# Editing a minibinder against a DUF304 domain-containing protein

The target is a DUF304 domain-containing protein from Rubrobacteraceae.

Target sequence: MPSSFMSLPFWIPRGLSVVDGIARVYESDLVLEFEVRESLFRIGTREVVIPFEEIESVALRRRGFLRNVLLFSTRRLHPASSIPGSRAGQFELYVTSEHKNKAREVESLLAYGLARRDLSGMREALSPRRRNLRPDDPT

Starting binder sequence: DRLAEGFRAFLLLFFLYARKESERAERWGRGRGPDEYEEYRSHRRARILYQFFRYLRAFLFLFFFFRRRA

Backbone model:
């Protein structure tokens, strides 16, 4: 049974309401689990899986007194379109000040995952299929 | 002191809202580990406080906007 490296509760403002959720960081994925109101008396749950390869950037910013926000940008619009409040592949997760240090750890873990993704891309470019790096015409 | 009466009504309504939100947070946290559950409860309290100031601002806006014409 896989377990996350860490989890981070968040909310997303939506007009006068909010969406509560938990962000879970895995080895190569970010999973956002959040509440979805399905009816007047039913609250359901939705999960959005965002592979690190789809994440373009992540940044922790202070948005005023006692408010911290994780700002995400994705390469494609599709993974982010299911996230409340997302625009043009960007979304924001609000985090309480009590969890600021954990949010900074999430930022660091994702930055590490992005670097690992880039190294994997370099490995593919140097794969055994490219073992003969010399031109066919050695002159 | 109509503002005070209105504010008391606002506090009552928000208290009922906050109580219902806390009950939902308990269900959402069920099935999680003790540390994750307590962390989620802390998040929920902070988020409810955030909502209090948002709703208070809306209440004050509506109260002064519509009452100033009397």
């Amino acid at each position: 049974m896989p377990s996350s490296f860490m989890s981070l509760p968040f909310w997303i403002p939506r007009g006068l309401s909010v969406v509560d959720g938990i962000a879970r960081v895995y080895e190569s994925d970010l999973v956002l689990e959040f509440e979805v109101r399905e009816s007047l008396f039913r609250i359901g749950t939705r999960e959005v899986v965002i592979p690190f390869e789809e994440i373009e950037s992540v940044a922790l910013r202070r948005r005023g007194f006692l408010r911290n926000v994780l700002l995400f940008s994705t390469r494609r619009l599709h993974p982010a379109s299911s996230i409340p409040g997302s625009r043009a592949g960007q979304f924001e997760l609000y985090v309480t000040s009590e969890h600021k240090n954990k949010a900074r750890e999430v930022e660091s873990l994702l930055a590490y995952g992005l670097a690992r993704r880039d190294l994997s891309g370099m490995r593919e470019a140097l794969s055994p299929r490219r073992r003969n790096l010399r031109p066919d015409d050695p002159t | 002191d109509r503002l005070a009466e209105g504010f008391r009504a606002f506090l009552l309504l928000f208290f009922l809202y906050a109580r219902k939100e806390s009950e939902r947070a308990e269900r959402w946290g069920r099935g999680r580990g003790p540390d994750e559950y307590e962390e989620y409860r802390s998040h929920r309290r902070a988020r409810i406080l955030y909502q209090f100031f948002r709703y208070l601002r809306a209440f004050l806006f509506l109260f002064f906007f519509f009452r100033r014409r009397a």

Every structure and outcome described here comes from computation, not from measurement.

## The binder's loop and second helix

Does R32M/Q51F loosen the binder's hold on the target?

Result: Yes, the predicted hold is weaker than that of the reference, the best design so far, which for now is the starting binder. In the reference, the binder's loop residue Arg32 forms a salt bridge with target Glu33, though it also lies near the like-charged target Arg24. Gln51, on the second helix, hydrogen-bonds to the backbone of target Leu16. Neither replacement can make those polar contacts, but the candidate has no reliable modelled placement, and neither edit can be singled out.

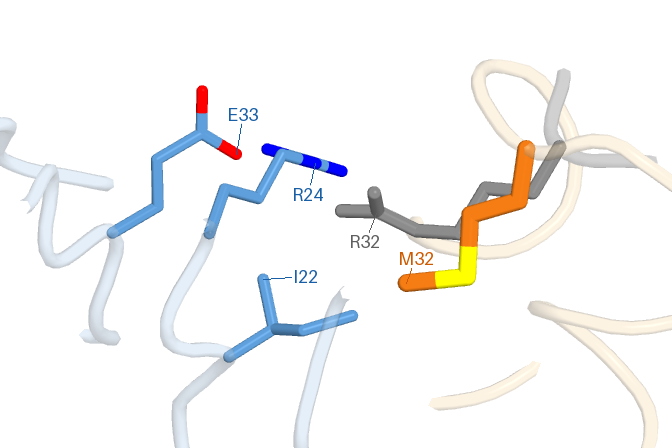
R32M is shown with the old side chain in gray, the new one in orange, and target Ile22, Arg24 and Glu33 in blue. Each close-up shows one of several predicted models, with close polar atoms joined by dashes; the discussion ignores those that don't recur across predictions.

Does E39K/R47F undermine what the reference does well?

Result: Yes, predicted binding falls sharply. Both positions are on the binder's second helix, where Glu39 pairs with target Lys102, and Arg47 lies against target Trp11 and Val18 while pairing with Asp20. No dependable complex emerges. Giving up both salt bridges is a plausible cause.

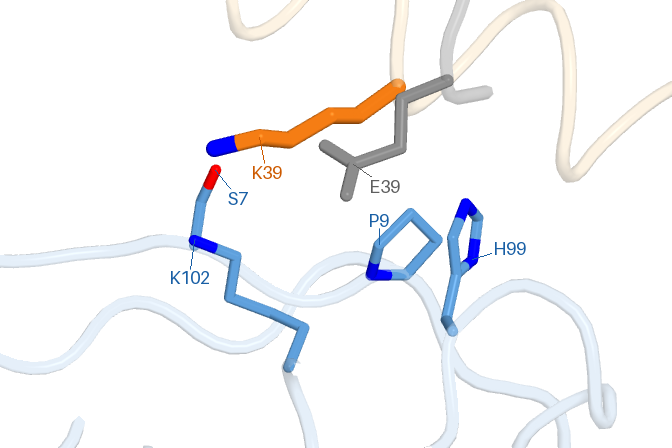
E39K is shown with target Ser7, Pro9, His99 and Lys102.

Can I order R47H without worrying about losing binding?

Result: No, binding is expected to drop steeply, and the model cannot place the binder with confidence. This single edit shows how much depends on the binder's Arg47. Histidine is shorter and mostly uncharged, so it probably cannot both cover target Trp11 and Val18 and pair with Asp20.

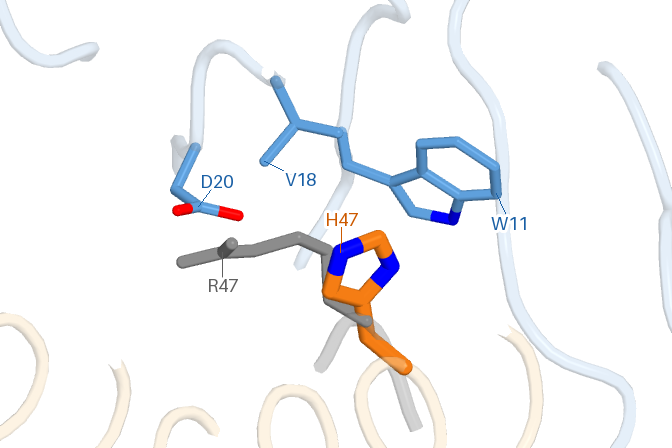
R47H is shown with target Trp11, Val18 and Asp20.

Suppose Q51K were present. Would this be a poorer binder?

Result: Yes, a much poorer one by prediction. The edit trades the neutral amide that bonds to the target's Leu16 backbone for a longer, positively charged side chain. That charge may be unwelcome beside target Leu16 and Val18, but there is no trustworthy structure to confirm it.

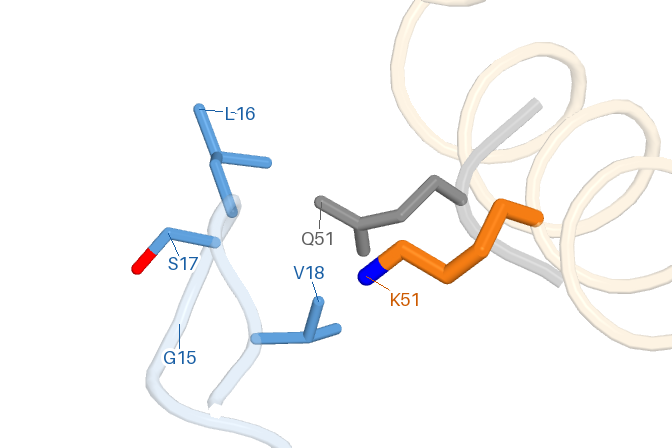
Q51K is shown with target Gly15, Leu16, Ser17 and Val18.

Does R47E/Y55R weaken the hold on the target?

Result: Yes, the predicted hold is far weaker, with no settled binding mode. Glutamate puts a negative charge where the binder's Arg47 pairs with target Asp20. Further along the helix, arginine replaces the binder's Tyr55, which rests on target Leu16 and bonds to its backbone. Either change could contribute.

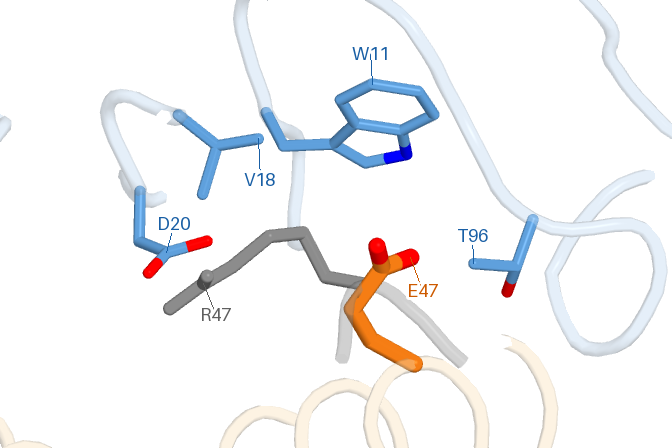
R47E is shown with target Trp11, Val18, Asp20 and Thr96.

Does R47Y/R54S erode the reference's strengths?

Result: Yes, the predicted loss is large, and the binder's position becomes uncertain. Tyrosine offers bulk but no positive charge for target Asp20. Serine is probably too short to stand in for the binder's Arg54, which touches target Leu16 and bonds to the Gly15 backbone. The effects cannot be separated.

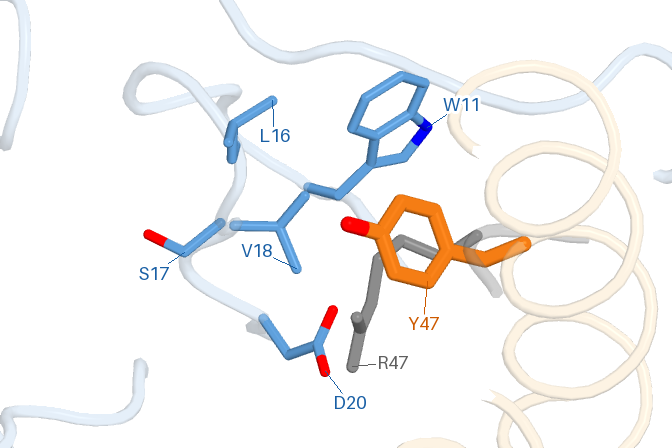
R47Y is shown with target Trp11, Leu16, Ser17, Val18 and Asp20.

Can I order E39D/R47H and count on keeping binding?

Result: No, a steep drop is predicted, again without a reliable complex. Aspartate keeps the negative charge facing target Lys102, on a shorter side chain. Because R47H alone already causes a large loss, this candidate says little about E39D.

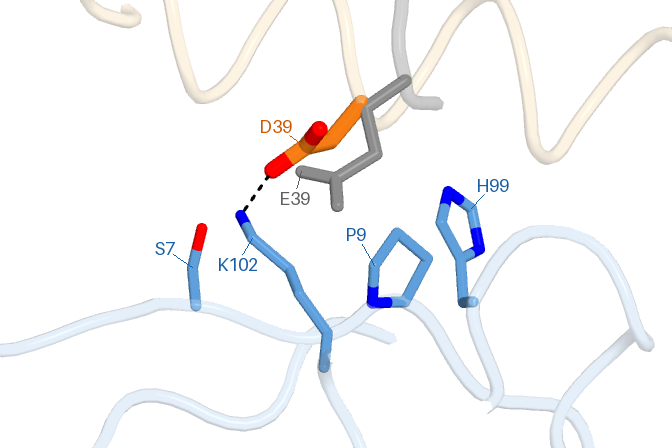
E39D is shown with target Ser7, Pro9, His99 and Lys102.

## Around the target's Arg67, Arg24 and Leu16

Suppose Y50F were present. Would binding suffer?

Result: No, it is predicted to be about as good as before, and the reference stays. On the binder's second helix, phenylalanine lies against target Arg67 just as Tyr50 does, while binder Glu36 gains packing against target Ser7. The hydroxyl of Tyr50 appears dispensable.

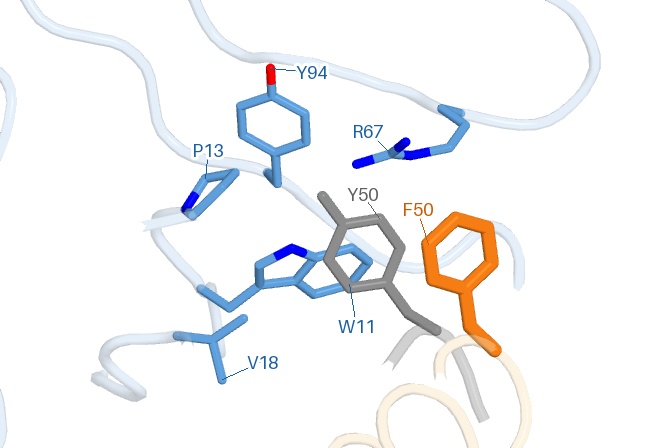
Y50F is shown with target Trp11, Pro13, Val18, Arg67 and Tyr94.

Does R32G/E36L reduce the binder's grip?

Result: Yes, the predicted grip is greatly reduced. The binder's Glu36, early in the second helix, hydrogen-bonds to target Ser7 and pairs with target Arg24, and leucine can do neither. Glycine removes the bridge to target Glu33 and may make the loop floppier. With no credible placement, these remain possibilities.

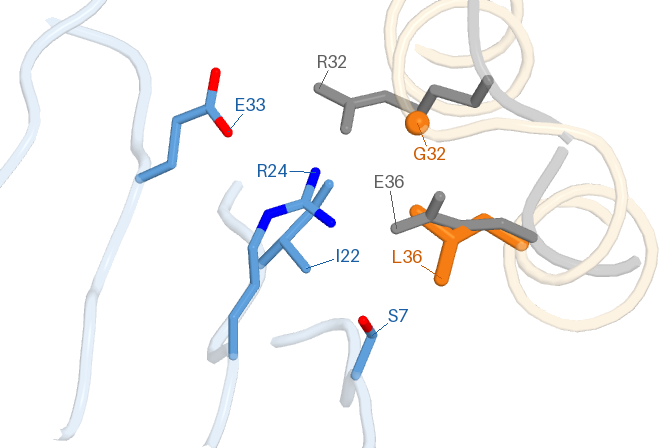
E36L and R32G are shown with target Ser7, Ile22, Arg24 and Glu33.

Does Y55W undercut what the reference achieves?

Result: No, it is predicted to build on it, and this candidate becomes the reference. Like the binder's Tyr55, tryptophan rests on target Leu16 and hydrogen-bonds to its backbone. Its larger ring system may cover the leucine better while still supplying a hydrogen-bond donor. Elsewhere, binder Tyr40 gains a hydrogen bond to target Asp20, and binder Arg44 loses its salt bridges to target Asp20 and Glu35.

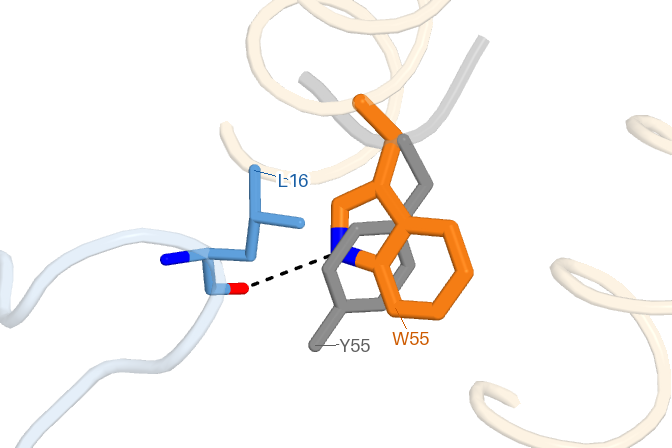
Y55W is shown with target Leu16.

Can I order R44V without risking binding?

Result: Yes, binding is predicted to improve, and the edit joins the reference. The binder's Arg44, in the second helix, no longer has a steady target contact, and valine makes none either, so any benefit is probably indirect. Binder Glu39 gains contact with target His99 and binder Gln51 bonds to the target's Leu16 backbone, while binder Tyr40 loses its bond to target Asp20.

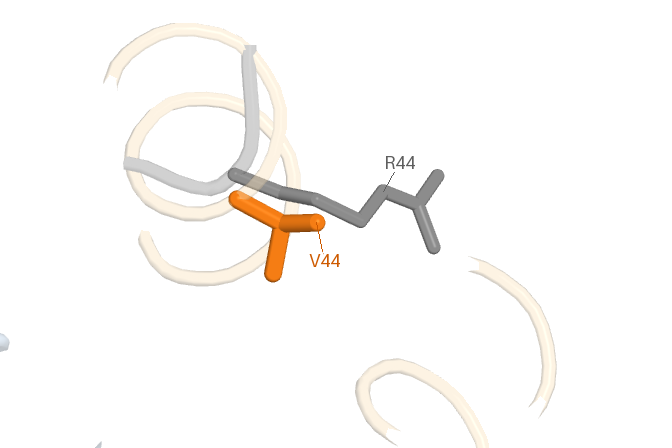
R44V is shown, with no target residue near enough to be drawn.

## Both helices and the target's Asp20 region

Suppose A4R/E21D were present. Would this be a poorer binder?

Result: No, a better one by prediction, and both edits are carried forward. Both sit in the binder's first helix, and neither position touches the target steadily before or after. Binder Trp28 gains contact with target Asp20, but the contacts do not really explain the gain or show which edit matters.

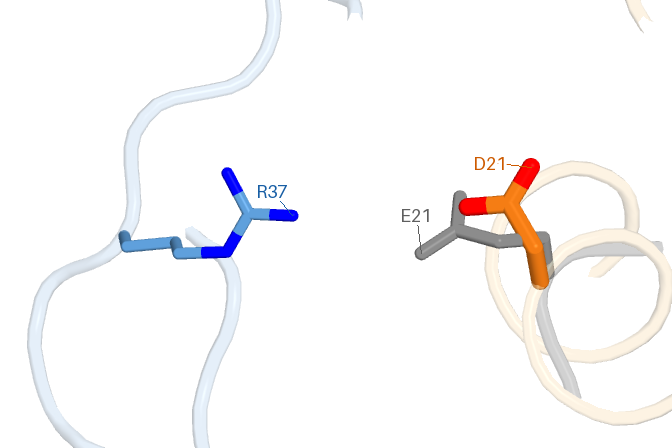
E21D is shown with target Arg37.

Does R47K loosen the hold on the target?

Result: Yes, the predicted hold weakens, so the binder keeps Arg47. Lysine retains the contacts with target Trp11 and Val18 and the salt bridge to Asp20. However, binder Trp28 loses contact with Asp20, and binder Asp21 ends up near that like charge. Charge alone seems insufficient: arginine's flat guanidinium group may pack and hydrogen-bond better than lysine's amine.

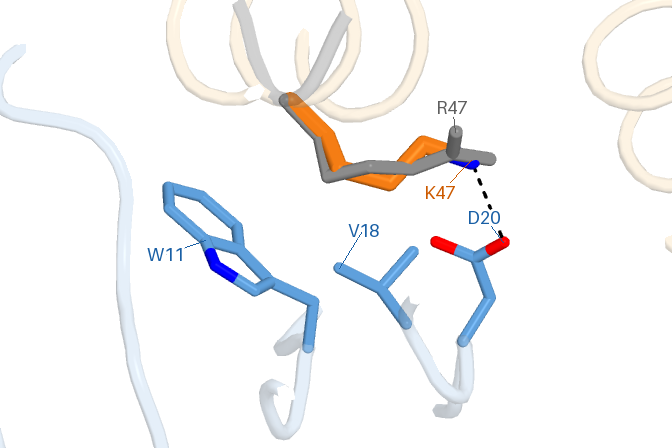
R47K is shown with target Trp11, Val18 and Asp20.

Does R24K/E39M undermine the reference?

Result: No, it keeps pace in the prediction, and the reference is unchanged. The binder's Arg24, on the first helix, now pairs with target Asp20 and Glu35. Lysine keeps only the Glu35 bridge, touches target Ile43 and lies near the like-charged target Arg37. Met39 gives up the bridge to target Lys102 but still lies against Pro9, His99 and Lys102, and adds Leu8. Extra packing may offset the lost charge pairs.

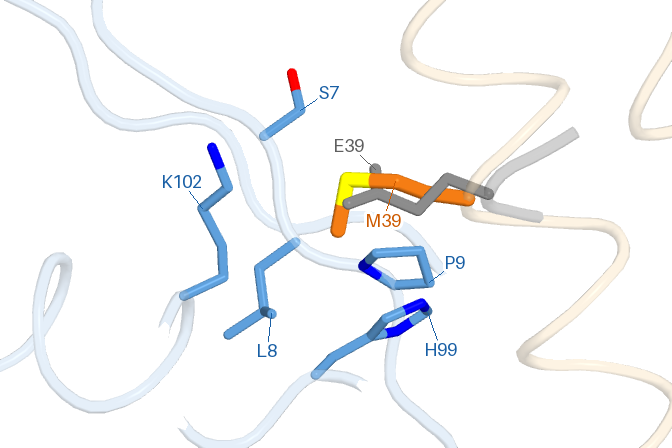
E39M is shown with target Ser7, Leu8, Pro9, His99 and Lys102.

Can I order R47P/A58M without fear of losing binding?

Result: No, binding is expected to fall a long way. The binder's Pro47 still touches target Trp11 but loses Val18 and the Asp20 salt bridge, and proline tends to distort a helix. Further along, binder Met58 settles against target Leu16, which Ala58 only grazes. Given the other results at position 47, proline is the likelier cause.

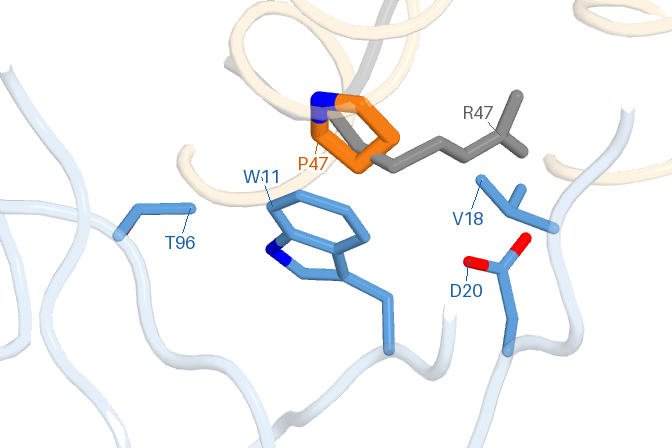
R47P is shown with target Trp11, Val18, Asp20 and Thr96.

Suppose Y40L/R54D were present. Would the binder be poorer for it?

Result: Yes, it is predicted to be poorer, and neither edit is kept. The binder's Tyr40 spans target Pro9 and Ile22, whereas the smaller leucine reaches only Ile22. Binder Asp54 forms a salt bridge with target Arg67 but gives up Arg54's bond to the target's Gly15 backbone. The new charge pair apparently does not make up for the combined losses.

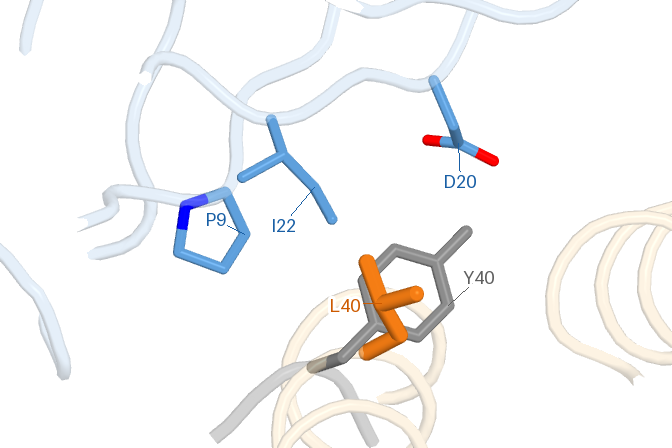
Y40L is shown with target Pro9, Asp20 and Ile22.

## Near the target's Ile22 and Pro9

Does R32L/Q51V weaken the binder's hold?

Result: No, the predicted hold becomes firmer, and this candidate is the new reference. Beforehand, the binder's Arg32 lies against target Ile22 and Thr45 and makes hydrogen bonds with target Arg24 and Thr45. Leucine keeps just the nonpolar Ile22 contact. Binder Val51 only brushes target Leu16 and Val18, so Gln51's bond to the target backbone is not essential here.

Elsewhere, binder Tyr17 bonds to target Ser17, binder Glu36 meets target Ile22, and binder Tyr40 meets target Asp20, while binder Trp28 loses both Asp20 and Ile22. The binder may be seating itself differently, and neither edit can take the credit alone. R32M/Q51F, in the starting binder, also makes both positions nonpolar and fares worse, so side-chain shape or the surrounding sequence probably matters.

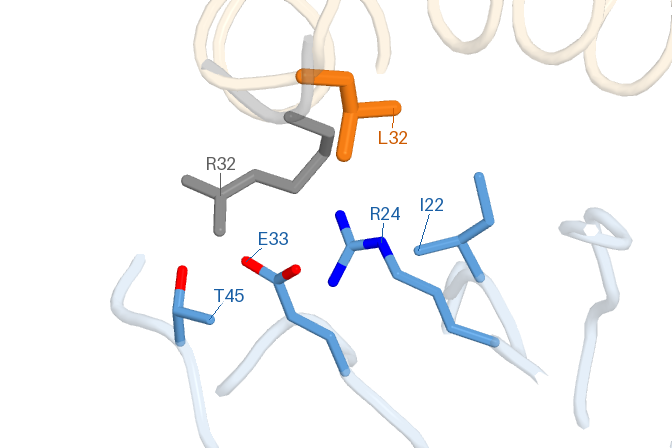
R32L is shown with target Ile22, Arg24, Glu33 and Thr45.

Does Y40F detract from what the reference does well?

Result: No, it is predicted to keep pace, and Tyr40 stays. Either ring at this binder position lies against target Asp20, which suggests that the hydroxyl adds little.

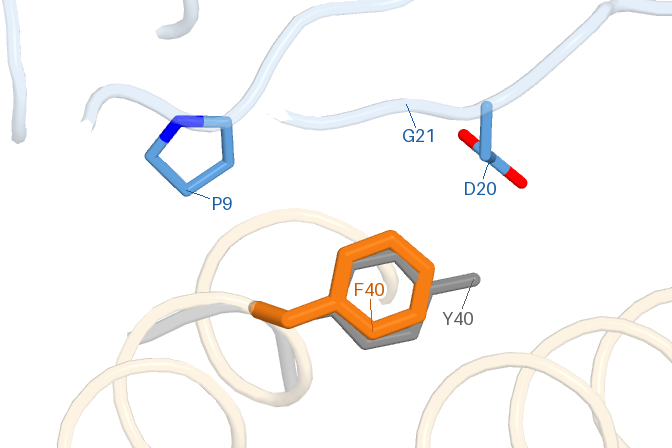
Y40F is shown with target Pro9, Asp20 and Gly21.

Can I order E39D without worrying about binding?

Result: Yes, binding is expected to hold steady, and the reference stays. The binder's Asp39 keeps the salt bridge to target Lys102 and the contacts with Pro9 and His99, losing only the packing against Lys102. This tolerance fits the idea that R47H drives the loss in E39D/R47H.

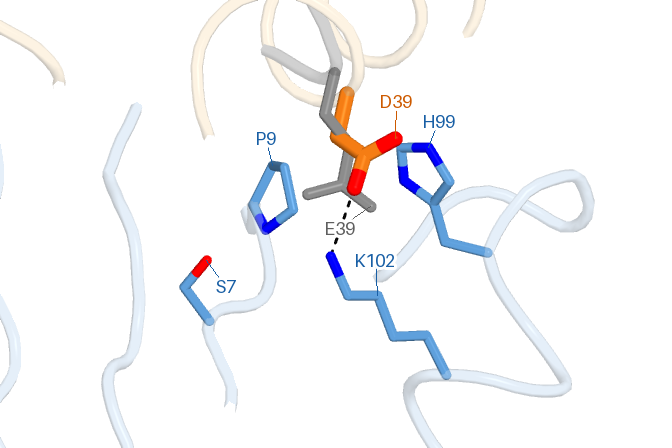
E39D is shown with target Ser7, Pro9, His99 and Lys102.

## What this target wants from a binder

The best design carries A4R/E21D/R32L/R44V/Q51V/Y55W. It is predicted to bind far better than the starting binder, and its interface is modelled with confidence.

Final binder sequence: DRLREGFRAFLLLFFLYARKDSERAERWGRGLGPDEYEEYRSHVRARILYVFFRWLRAFLFLFFFFRRRA

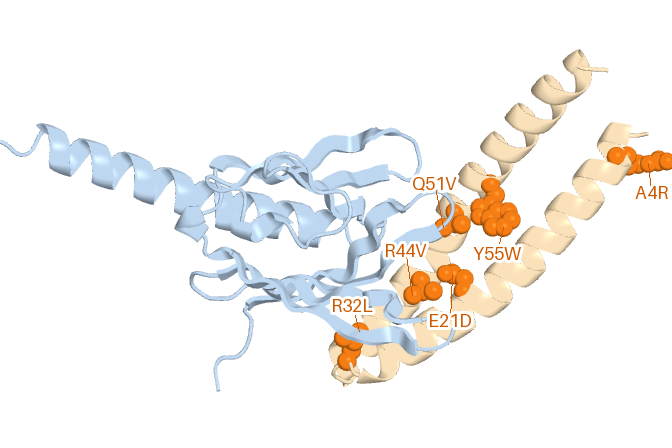
The final complex is shown with the target in pale blue, the binder in pale orange, and side chains that differ from the start as orange spheres.

Above all, the predictions favor arginine at binder position 47, covering target Trp11 and Val18 and pairing with Asp20. Every candidate that replaces it fares worse, even the one with lysine. Binder His43 also meets target Trp11 and Asp20, and binder Trp28 lies across target Gly21, Glu33, Phe34, Glu35 and Ile43, though neither is tested by an edit.

At binder position 55, the predictions favor tryptophan, which both covers target Leu16 and bonds to its backbone. Positions 40 and 50 accept tyrosine or phenylalanine. Position 39, facing target Lys102, accepts either acid, and methionine is tolerated alongside R24K. Valine is favored at 44, as is the combination of Leu32 and Val51. Arg4 and Asp21 help as a pair, for reasons that remain unclear.

The predictions argue against any replacement for the binder's Arg47 and against lysine at 51. They also suggest keeping binder Glu36, which pairs with target Arg24, and binder Arg54, which bonds to the target's Gly15 backbone, although those two are only ever changed alongside other edits.